The starting design is a nanobody set against Protein NATD1 from Pristionchus, or possibly one domain of that protein.

Target sequence: MSVAARVEHIRKSMQFVIKLGGSIPDAHLAYKPVAGNEKVLDFYHTFVPKEAGGKGLAKVLVEAGFKYAGDEGLKVRPTCSYIAKFVEKGATPEQIKVVEDSFKPKL

Starting nanobody: QVQLQESGGGLVQAGGSLRLSCAASGSIFSIDEMGWYRQAPGKEREFVATIYSGGITKYADSVKGRFTISRDNAKNTVYLQMNSLKPEDTAVYYCAVYDIIDFDGGVHTLYWGQGTQVTVSS

Predicted complex (target, then binder):
Amino acid sequence: MSVAARVEHIRKSMQFVIKLGGSIPDAHLAYKPVAGNEKVLDFYHTFVPKEAGGKGLAKVLVEAGFKYAGDEGLKVRPTCSYIAKFVEKGATPEQIKVVEDSFKPKL
Amino acid sequence: QVQLQESGGGLVQAGGSLRLSCAASGSIFSIDEMGWYRQAPGKEREFVATIYSGGITKYADSVKGRFTISRDNAKNTVYLQMNSLKPEDTAVYYCAVYDIIDFDGGVHTLYWGQGTQVTVSS
């Protein structure tokens, strides 16, 4: 990781957030429990503002989310397009184990 | 660059319906969020509805139950079905699209349409 960012997990809003200061919007990852299955979290959105590009913040957010899900015994459904690509190309074997089976990459 | 083409606006009587469309084209990498905002004369632009690539939707309280957002990912097109229209829905409606242009950074670029006028007569 090229940036030592502090990730805050805001459970009330179901987000992982990196505050960037000044007038720059926060970077964040949003999740929601899958309807009818509280053991699966839908990671449906990531956002990194243009001003914070090139610092690897989306990867930091996704890794924090995967760690949380793994620590809680939950699975991740990666419906956000960035996170889907992360699972395909950038996730570690440990992170892939946290992905809901039907969404795991085909090797 | 992403270009957005909106359509479907017009004049309608209160209680009527309209369907807005917005097609994204151009140099598209990976569209994440697509949505609609609106701006009435003399007011700030306000959120109406959004839909994420996986189908999760969010709505402003003022339109819940009356408006339905949907998208066709193969066509990079978002729709807003507006039912039970009220005079206070009168506004210019703007399409908004987030495209993720950098996989390693996850950087989003926000694109706006030029807007389509919706006028609801009482």
């Amino acid at each position: 990781m090229s940036v030592a960012a502090r990730v805050e997990h805001i459970r009330k809003s179901m987000q992982f957030v990196i505050k960037l200061g000044g007038s720059i919007p926060d970077a964040h990852l949003a999740y929601k429990p899958v309807a009818g299955n509280e053991k699966v979290l839908d990671f449906y959105h990531t956002f990194v503002p243009k001003e914070a590009g090139g610092k690897g913040l989306a990867k930091v957010l996704v890794e924090a989310g995967f760690k949380y899900a793994g620590d809680e015994g939950l699975k991740v459904r990666p419906t956000c397009s960035y996170i889907a690509k992360f699972v395909e190309k950038g996730a570690t074997p440990e992170q892939i184990k946290v992905v809901e089976d039907s969404f795991k990459p085909k090797l | 660059q992403v270009q957005l083409q909106e359509s479907g606006g017009g004049l309608v009587q209160a209680g009527g319906s309209l369907r807005l469309s917005c097609a994204a084209s151009g140099s598209i990498f990976s569209i994440d969020e697509m949505g609609w905002y609106r701006q009435a004369p003399g007011k700030e632009r306000e959120f109406v509805a959004t839909i994420y690539s996986g189908g999760i939707t969010k709505y402003a309280d003022s339109v819940k139950g009356r408006f339905t957002i949907s998208r066709d990912n193969a066509k990079n097109t978002v729709y807003l079905q507006m039912n039970s229209l009220k005079p206070e829905d009168t506004a210019v409606y703007y399409c908004a699209v987030y495209d993720i242009i950098d996989f390693d950074g996850g950087v989003h670029t926000l694109y706006w349409g030029q807007g389509t006028q919706v006028t609801v007569s009482s």

Residues are numbered sequentially along each chain, without an antibody numbering scheme. The binder's CDR2 rests Tyr52 and Ile56 on the target strands around Tyr44, while Asp32 in CDR1 hydrogen-bonds to target His45. CDR3 spans two surfaces: Ile100 and Phe103 lean on the target helix carrying Tyr82, and His108 lies along target residues Thr46 to Val48.

All structures and effects described here are computed predictions, and none has been checked by experiment. Each round modifies the parent, meaning the best design so far, and is judged against it.

The first round pairs I56N with K58L in CDR2. Ile56 lies against target Lys32, Asp42 and Tyr44, and Lys58 grazes Tyr44. Predicted affinity falls sharply. The variant has no reliable pose, perhaps because polar asparagine covers the strands poorly, though either substitution could be responsible.

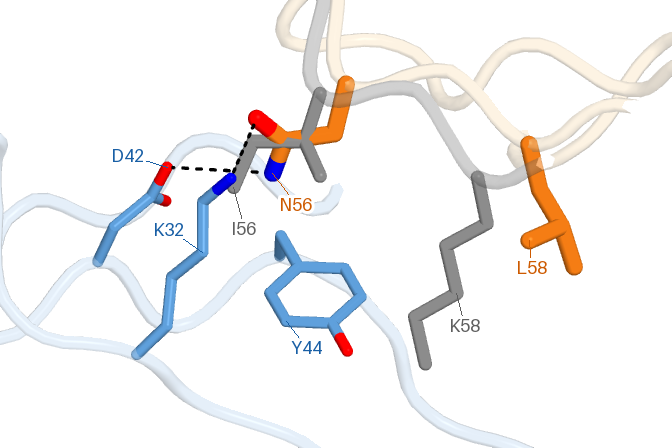
I56N and K58L near target Lys32, Asp42 and Tyr44, with old side chains gray, new ones orange and target residues blue. The close-ups each come from a single predicted structure, whose polar contacts are dashed; only those that persist from model to model count as bonds in the text.

Next come Y52V and G105W. Tyr52 rests on target Tyr44 and His45, while Gly105 in CDR3 skims target Val48, Leu57 and Ala58. The predicted effect is strongly negative, and the binder finds no convincing placement. Removing one ring and adding another where there was no side chain could each spoil the fit.

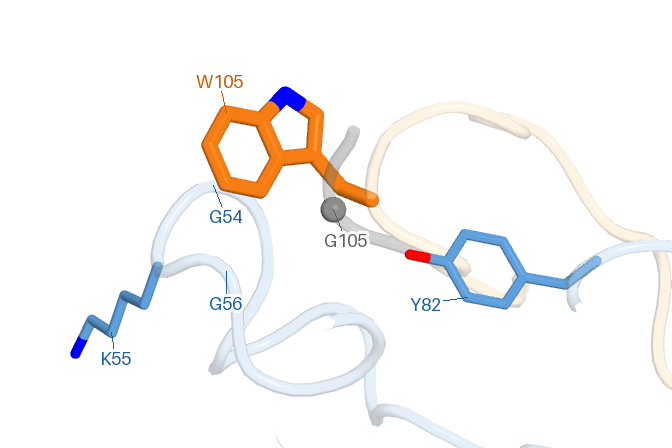
G105W with target Gly54, Lys55, Gly56 and Tyr82.

D104M replaces a CDR3 aspartate that only brushes target Gly56 and Tyr82. The variant is a better predicted binder and becomes the parent. Methionine just grazes target Tyr82 and Lys85, and binder Phe103 gains contact with target Ser81, but Ile100 leaves Tyr82 and the hydrogen bonds from binder Ser30 and Ser53 disappear. These contacts do not readily explain the gain.

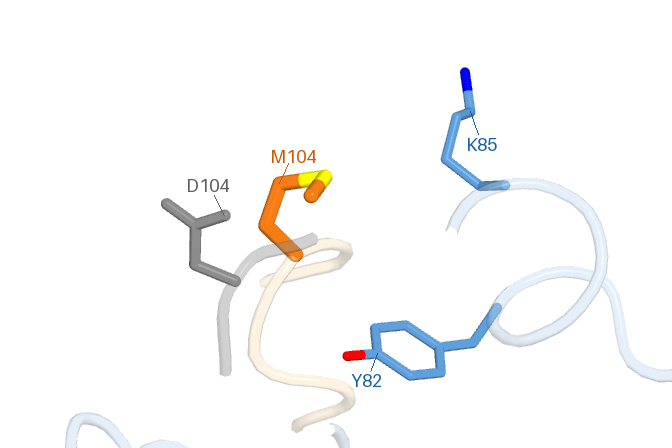
D104M beside target Tyr82 and Lys85.

Y52F removes the hydroxyl from the ring lying on target Tyr44 and His45. Predicted binding is weaker. Phenylalanine keeps the same partners, and binder Ile56 picks up target Asp42, so the contacts offer no clear cause.

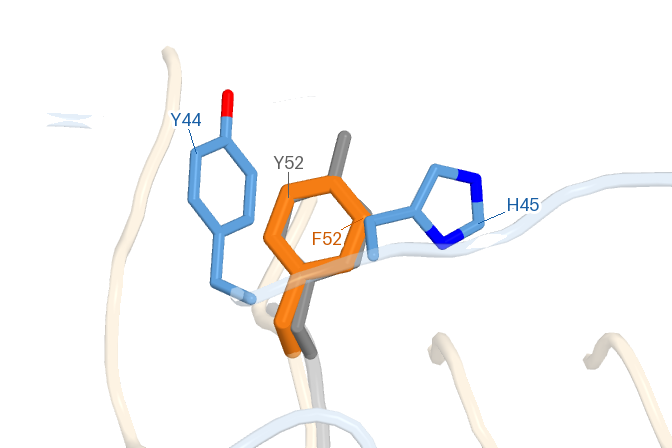
Y52F against target Tyr44 and His45.

G106T and V107N alter neighbors in CDR3. Gly106 shares a backbone hydrogen bond with target Val48, and Val107 touches Val48 and Lys50. The pair is predicted to weaken binding. The pose shifts, Thr106 bonds to the backbone of target Gly54 instead, and Asn107 finds no lasting partner. Binder Phe103 also comes off target Ser81 and Tyr82, a loss that new CDR1 contacts with target Lys85 apparently cannot repay.

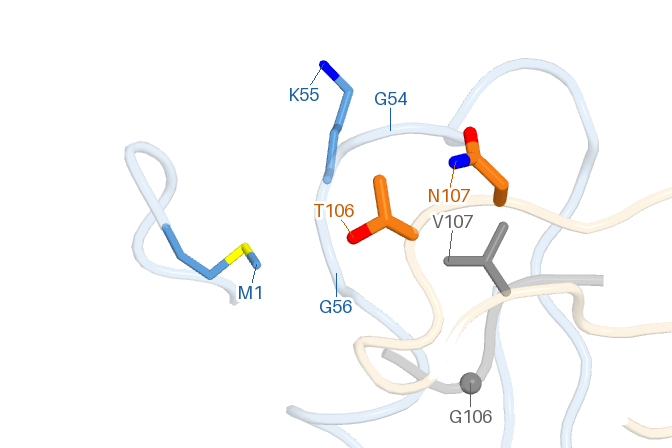
G106T and V107N near target Met1, Gly54, Lys55 and Gly56, with the old binder laid onto the new pose.

The following round combines Y52W, G105I and T109Y. Tyr52 covers target Tyr44 and His45, Gly105 sits lightly by target Val48 and Ala58, and Thr109 skims target Lys50. Predicted affinity drops steeply, and no dependable pose emerges. Every substitution adds bulk, so crowding is plausible, but its source cannot be singled out.

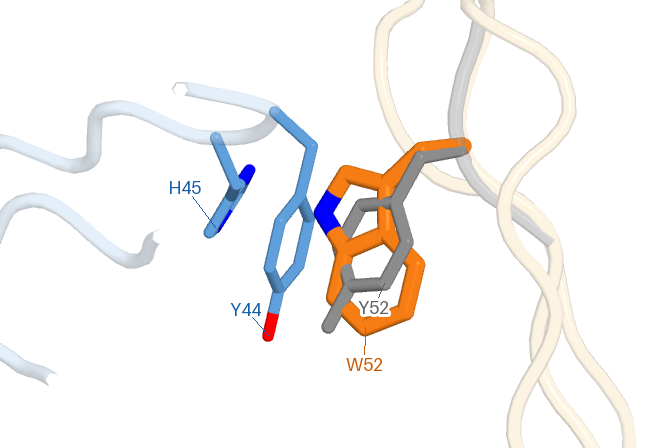
Y52W by target Tyr44 and His45, with the variant laid onto the earlier design's pose.

Y98K, G105S and H108F all fall in CDR3. Tyr98 and His108 both contact target Phe47, His108 also hydrogen-bonds to the backbone of target Thr46 and Val48, and Gly105 grazes Val48 and Ala58. This is a much poorer predicted binder, with no well-defined placement. Losing the Tyr98 ring or the flexibility of glycine may contribute, though the effects are entangled.

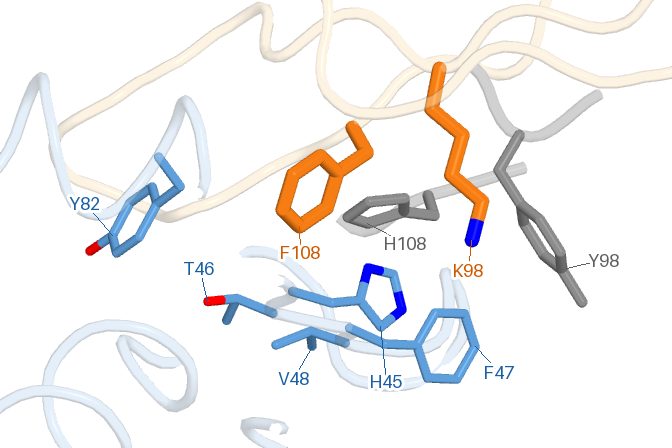
H108F and Y98K with target His45, Thr46, Phe47, Val48 and Tyr82.

G105Y changes only the glycine that skims target Val48 and Ala58. The predicted effect is heavily negative, and the pose becomes uncertain. Every replacement tried here has come with that result, and this one does so unaccompanied. The loop probably needs glycine's small size or its unusual backbone freedom.

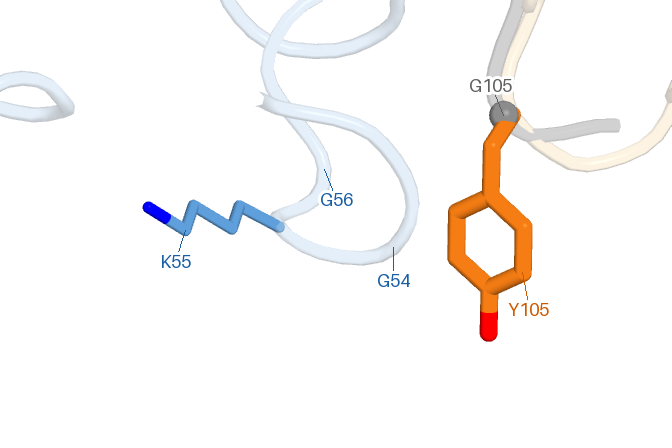
G105Y beside target Gly54, Lys55 and Gly56.

Y52F, M104D and H108F then arrive together. Tyr52 sits on target Tyr44 and His45, Met104 brushes target Tyr82 and Lys85, and His108 runs along target Thr46 to Val48. Predicted affinity rises, making this the new parent.

In a shifted pose, Phe108 gives up histidine's hydrogen bonds and nestles among target Thr46, Val48, Ala58 and Tyr82, a largely nonpolar setting suited to its ring. The restored Asp104 forms a salt bridge with target Lys89, and Phe52 keeps its partners. No substitution can claim the gain alone. Y52F was unfavorable by itself and M104D undoes an earlier improvement, so context evidently matters.

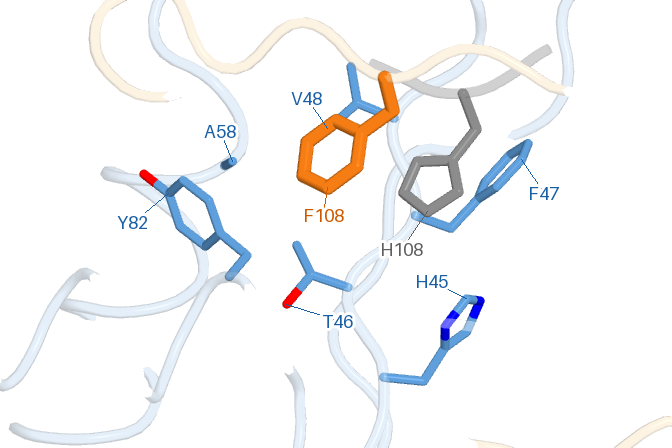
H108F among target His45, Thr46, Phe47, Val48, Ala58 and Tyr82.

Y98E replaces a tyrosine that now lies on target His45 and Phe47 and hydrogen-bonds to the Val48 backbone. Predicted affinity falls. Glutamate bonds to His45, as does binder Glu33, while binder Asp32 loses its own bond there. The new polar contacts seem a poor trade for a ring covering Phe47.

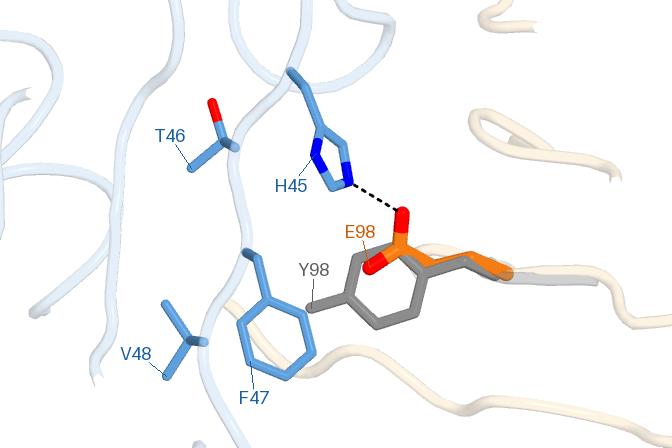
Y98E with target His45, Thr46, Phe47 and Val48.

F108L tests the ring seated among target Thr46, Val48, Ala58 and Tyr82. Predicted binding is far weaker. Leucine contacts only target Phe47, and binder Tyr98 and Gly105 lose their hydrogen bonds to the target backbone. Being hydrophobic appears insufficient here: phenylalanine's reach and flat shape probably hold the surrounding loop in place.

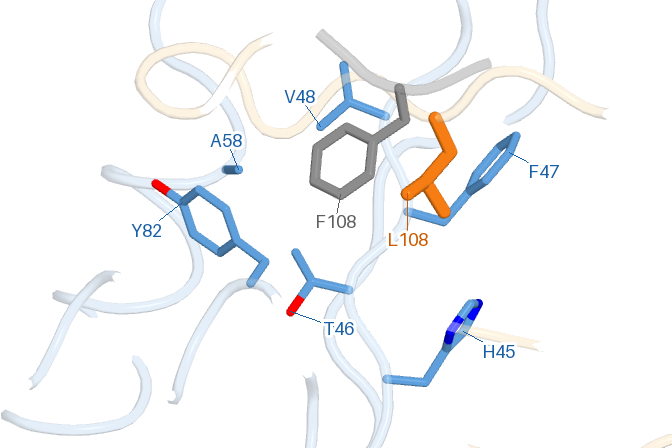
F108L with target His45, Thr46, Phe47, Val48, Ala58 and Tyr82.

F103V shortens the side chain spread across target Tyr82, Lys85, Phe86 and Lys89. It is predicted to weaken binding greatly. Valine keeps Tyr82 and Lys85, and its backbone bonds to Tyr82, but it misses Phe86 and Lys89. It likely covers too little of the helix face.

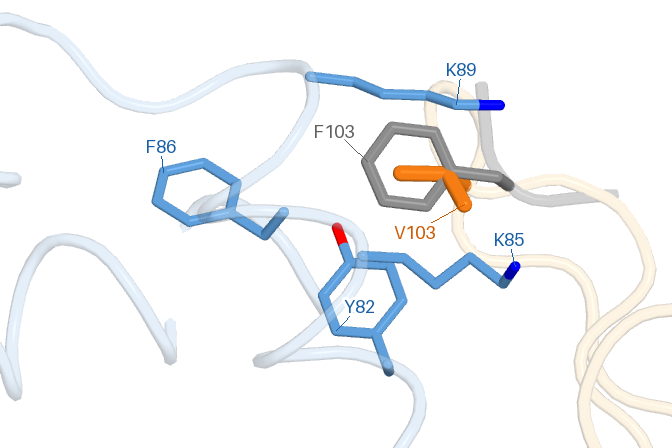
F103V against target Tyr82, Lys85, Phe86 and Lys89.

I100R puts a positive charge where isoleucine meets target Ser81 and Tyr82. Predicted affinity plunges, and the binder has no trustworthy pose. Arginine may be costly to bury here, particularly beside a helix already bearing target Lys85 and Lys89.

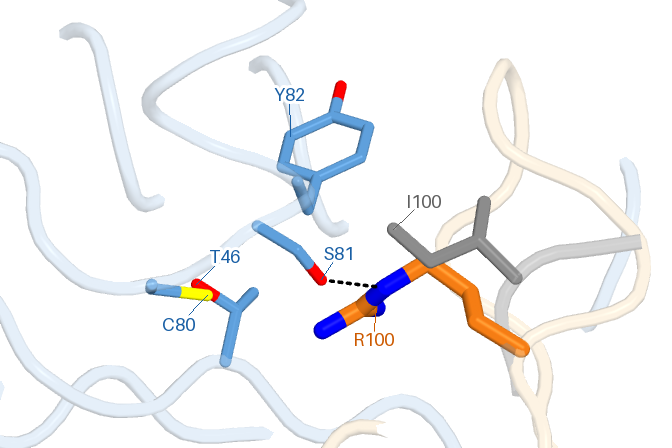
I100R near target Thr46, Cys80, Ser81 and Tyr82.

Another round joins F29L with I100F. Phe29 in CDR1 has no persistent contact with the target, while Ile100 touches target Ser81 and Tyr82. The predicted effect is positive, and both substitutions pass into the parent. Phe100 extends its reach to target Lys85, and binder Asp99 hydrogen-bonds to Ser81 as binder Ile31 lets go of it. Leu29 makes no stable contact either, so broader helix coverage is the likelier explanation, although the two were not tried separately.

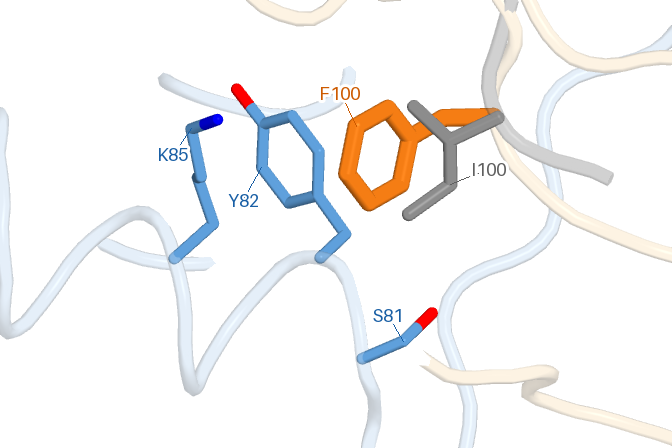
I100F against target Ser81, Tyr82 and Lys85.

D32L and F100K change the aspartate bonded to target His45 and the ring on target Ser81, Tyr82 and Lys85. The result is a far poorer predicted binder that lacks a settled pose. Leucine's side chain cannot hydrogen-bond, and lysine echoes the positive charge of I100R, so either could be at fault.

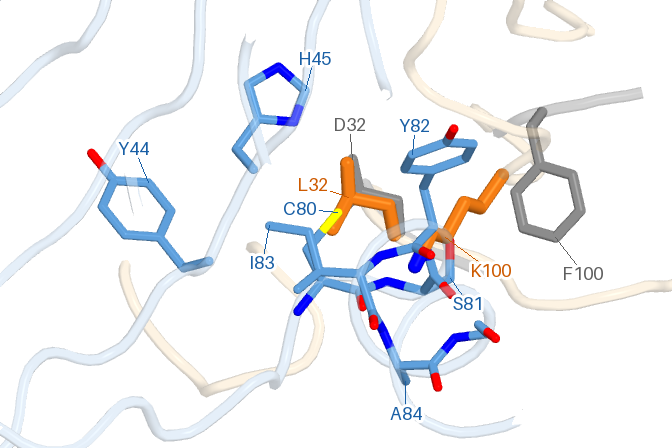
F100K and D32L near target Tyr44, His45 and Cys80 through Lys85, with the variant laid onto the earlier design's pose.

D32S, E33D and F103V shorten side chains in two loops. Asp32 bonds to target His45, Glu33 grazes it, and Phe103 spans the target helix from Tyr82 to Lys89. Predicted binding is much weaker. Ser32 drops the His45 bond and links through its backbone to target Ser81, Asp33 stays marginal, and Val103 falls short of Lys89. F103V was very costly alone and may account for much of this.

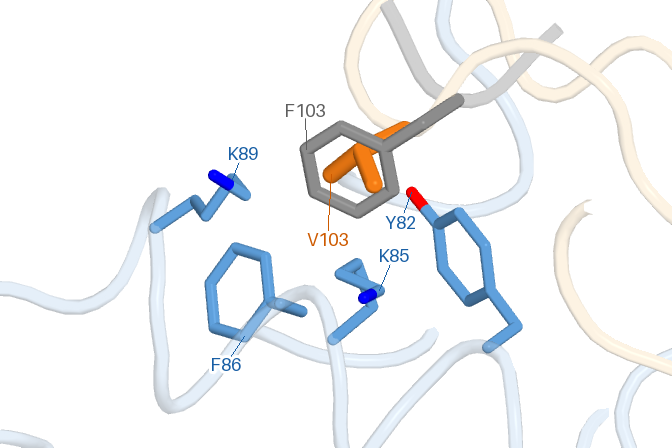
F103V with target Tyr82, Lys85, Phe86 and Lys89.

Y98E, F103W and F108I rework the CDR3 aromatics. Tyr98 contacts target His45, Phe47 and Val48, Phe103 lies along the helix, and Phe108 sits between target Val48 and Tyr82. The predicted effect is severely negative. Glu98 hardly reaches His45, Trp103 loses target Lys89, and Ile108 touches only Phe47, as leucine did. The losses at 98 and 108 could suffice, leaving tryptophan's own effect unclear.

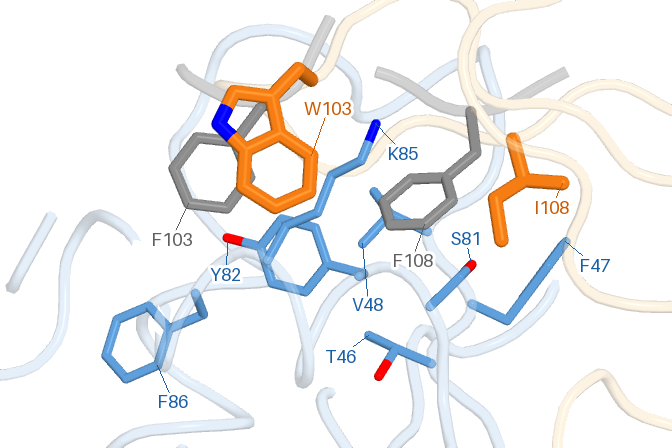
F103W and F108I with target Thr46, Phe47, Val48, Ser81, Tyr82, Lys85 and Phe86.

D32P changes only the aspartate that hydrogen-bonds to target His45. Predicted affinity falls a long way, and no credible pose remains. Proline removes the carboxylate and also constrains the backbone, so the cause may be the lost bond, a distorted CDR1 or both.

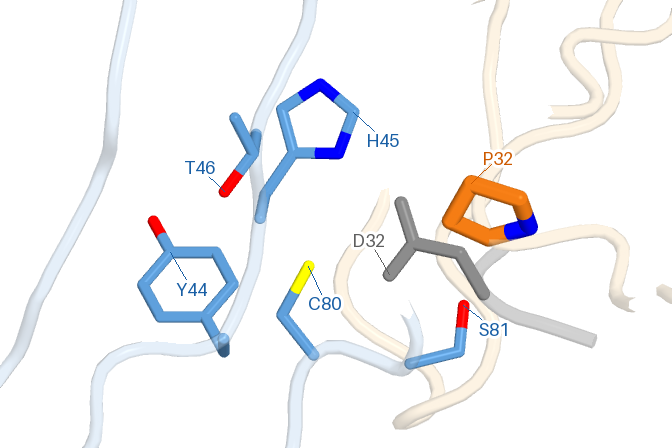
D32P near target Tyr44, His45, Thr46, Cys80 and Ser81.

F52I, S53A and I56P together remodel CDR2. Phe52 rests on target Tyr44 and His45, Ser53 bonds to the backbone of target Thr79, and Ile56 meets target Lys32 and Tyr44. The set is predicted to weaken binding drastically, leaving the placement unresolved. Losing a ring, a hydroxyl and backbone flexibility at once plausibly undoes the loop's grip.

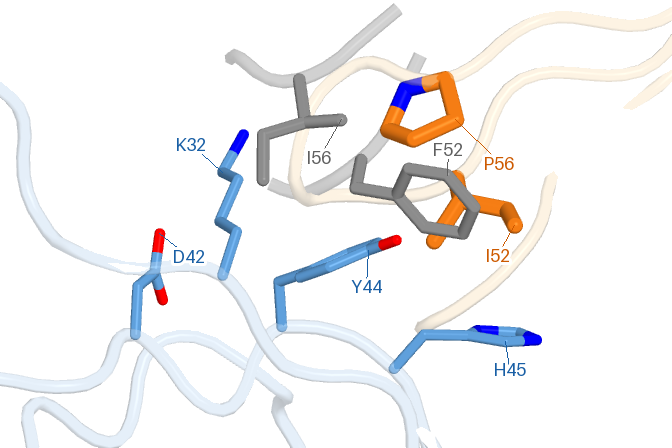
F52I and I56P near target Lys32, Asp42, Tyr44 and His45.

The best design overall is the parent produced by the F29L and I100F round. It differs from the start by F29L, Y52F, I100F and H108F, has a confidently modelled interface, and is a far better predicted binder.

Final sequence: QVQLQESGGGLVQAGGSLRLSCAASGSILSIDEMGWYRQAPGKEREFVATIFSGGITKYADSVKGRFTISRDNAKNTVYLQMNSLKPEDTAVYYCAVYDFIDFDGGVFTLYWGQGTQVTVSS

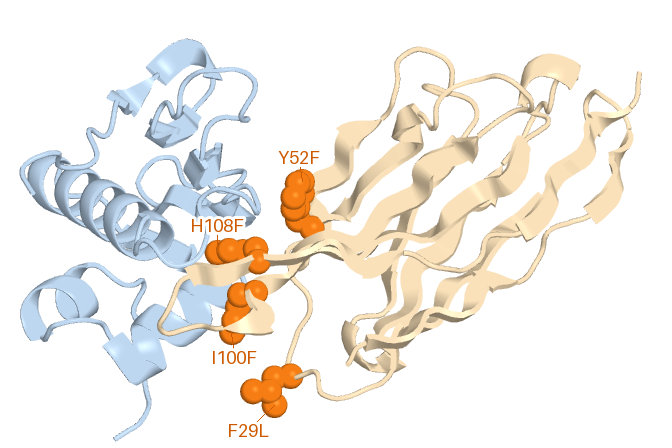
The whole final complex, with the target pale blue, the binder pale orange and side chains that differ from the start as orange spheres.

For this target, the predictions favor a cluster of aromatic rings in CDR3. The binder's Phe108 fits among target Thr46, Val48, Ala58 and Tyr82, Phe100 and Phe103 cover the Tyr82 helix, and Tyr98 lies over target His45 and Phe47. The evidence is clearest at 98, 103 and 108, where single substitutions that remove the ring lower predicted affinity. In CDR2, a ring at 52 and isoleucine at 56 cover the area around target Tyr44, though whether tyrosine or phenylalanine serves better may depend on the pose.

Around those rings, the favored design has short polar side chains: binder Asp32 for target His45, Ser53 for the Thr79 backbone, Asp99 for Ser81 and Asp104 for Lys89. It also keeps Gly105, whose backbone bonds to target Gly54. The predictions argue against any side chain tried at 105, positive charge at 100, glutamate at 98, proline at 32, and smaller aliphatic residues in place of the rings at 103 and 108.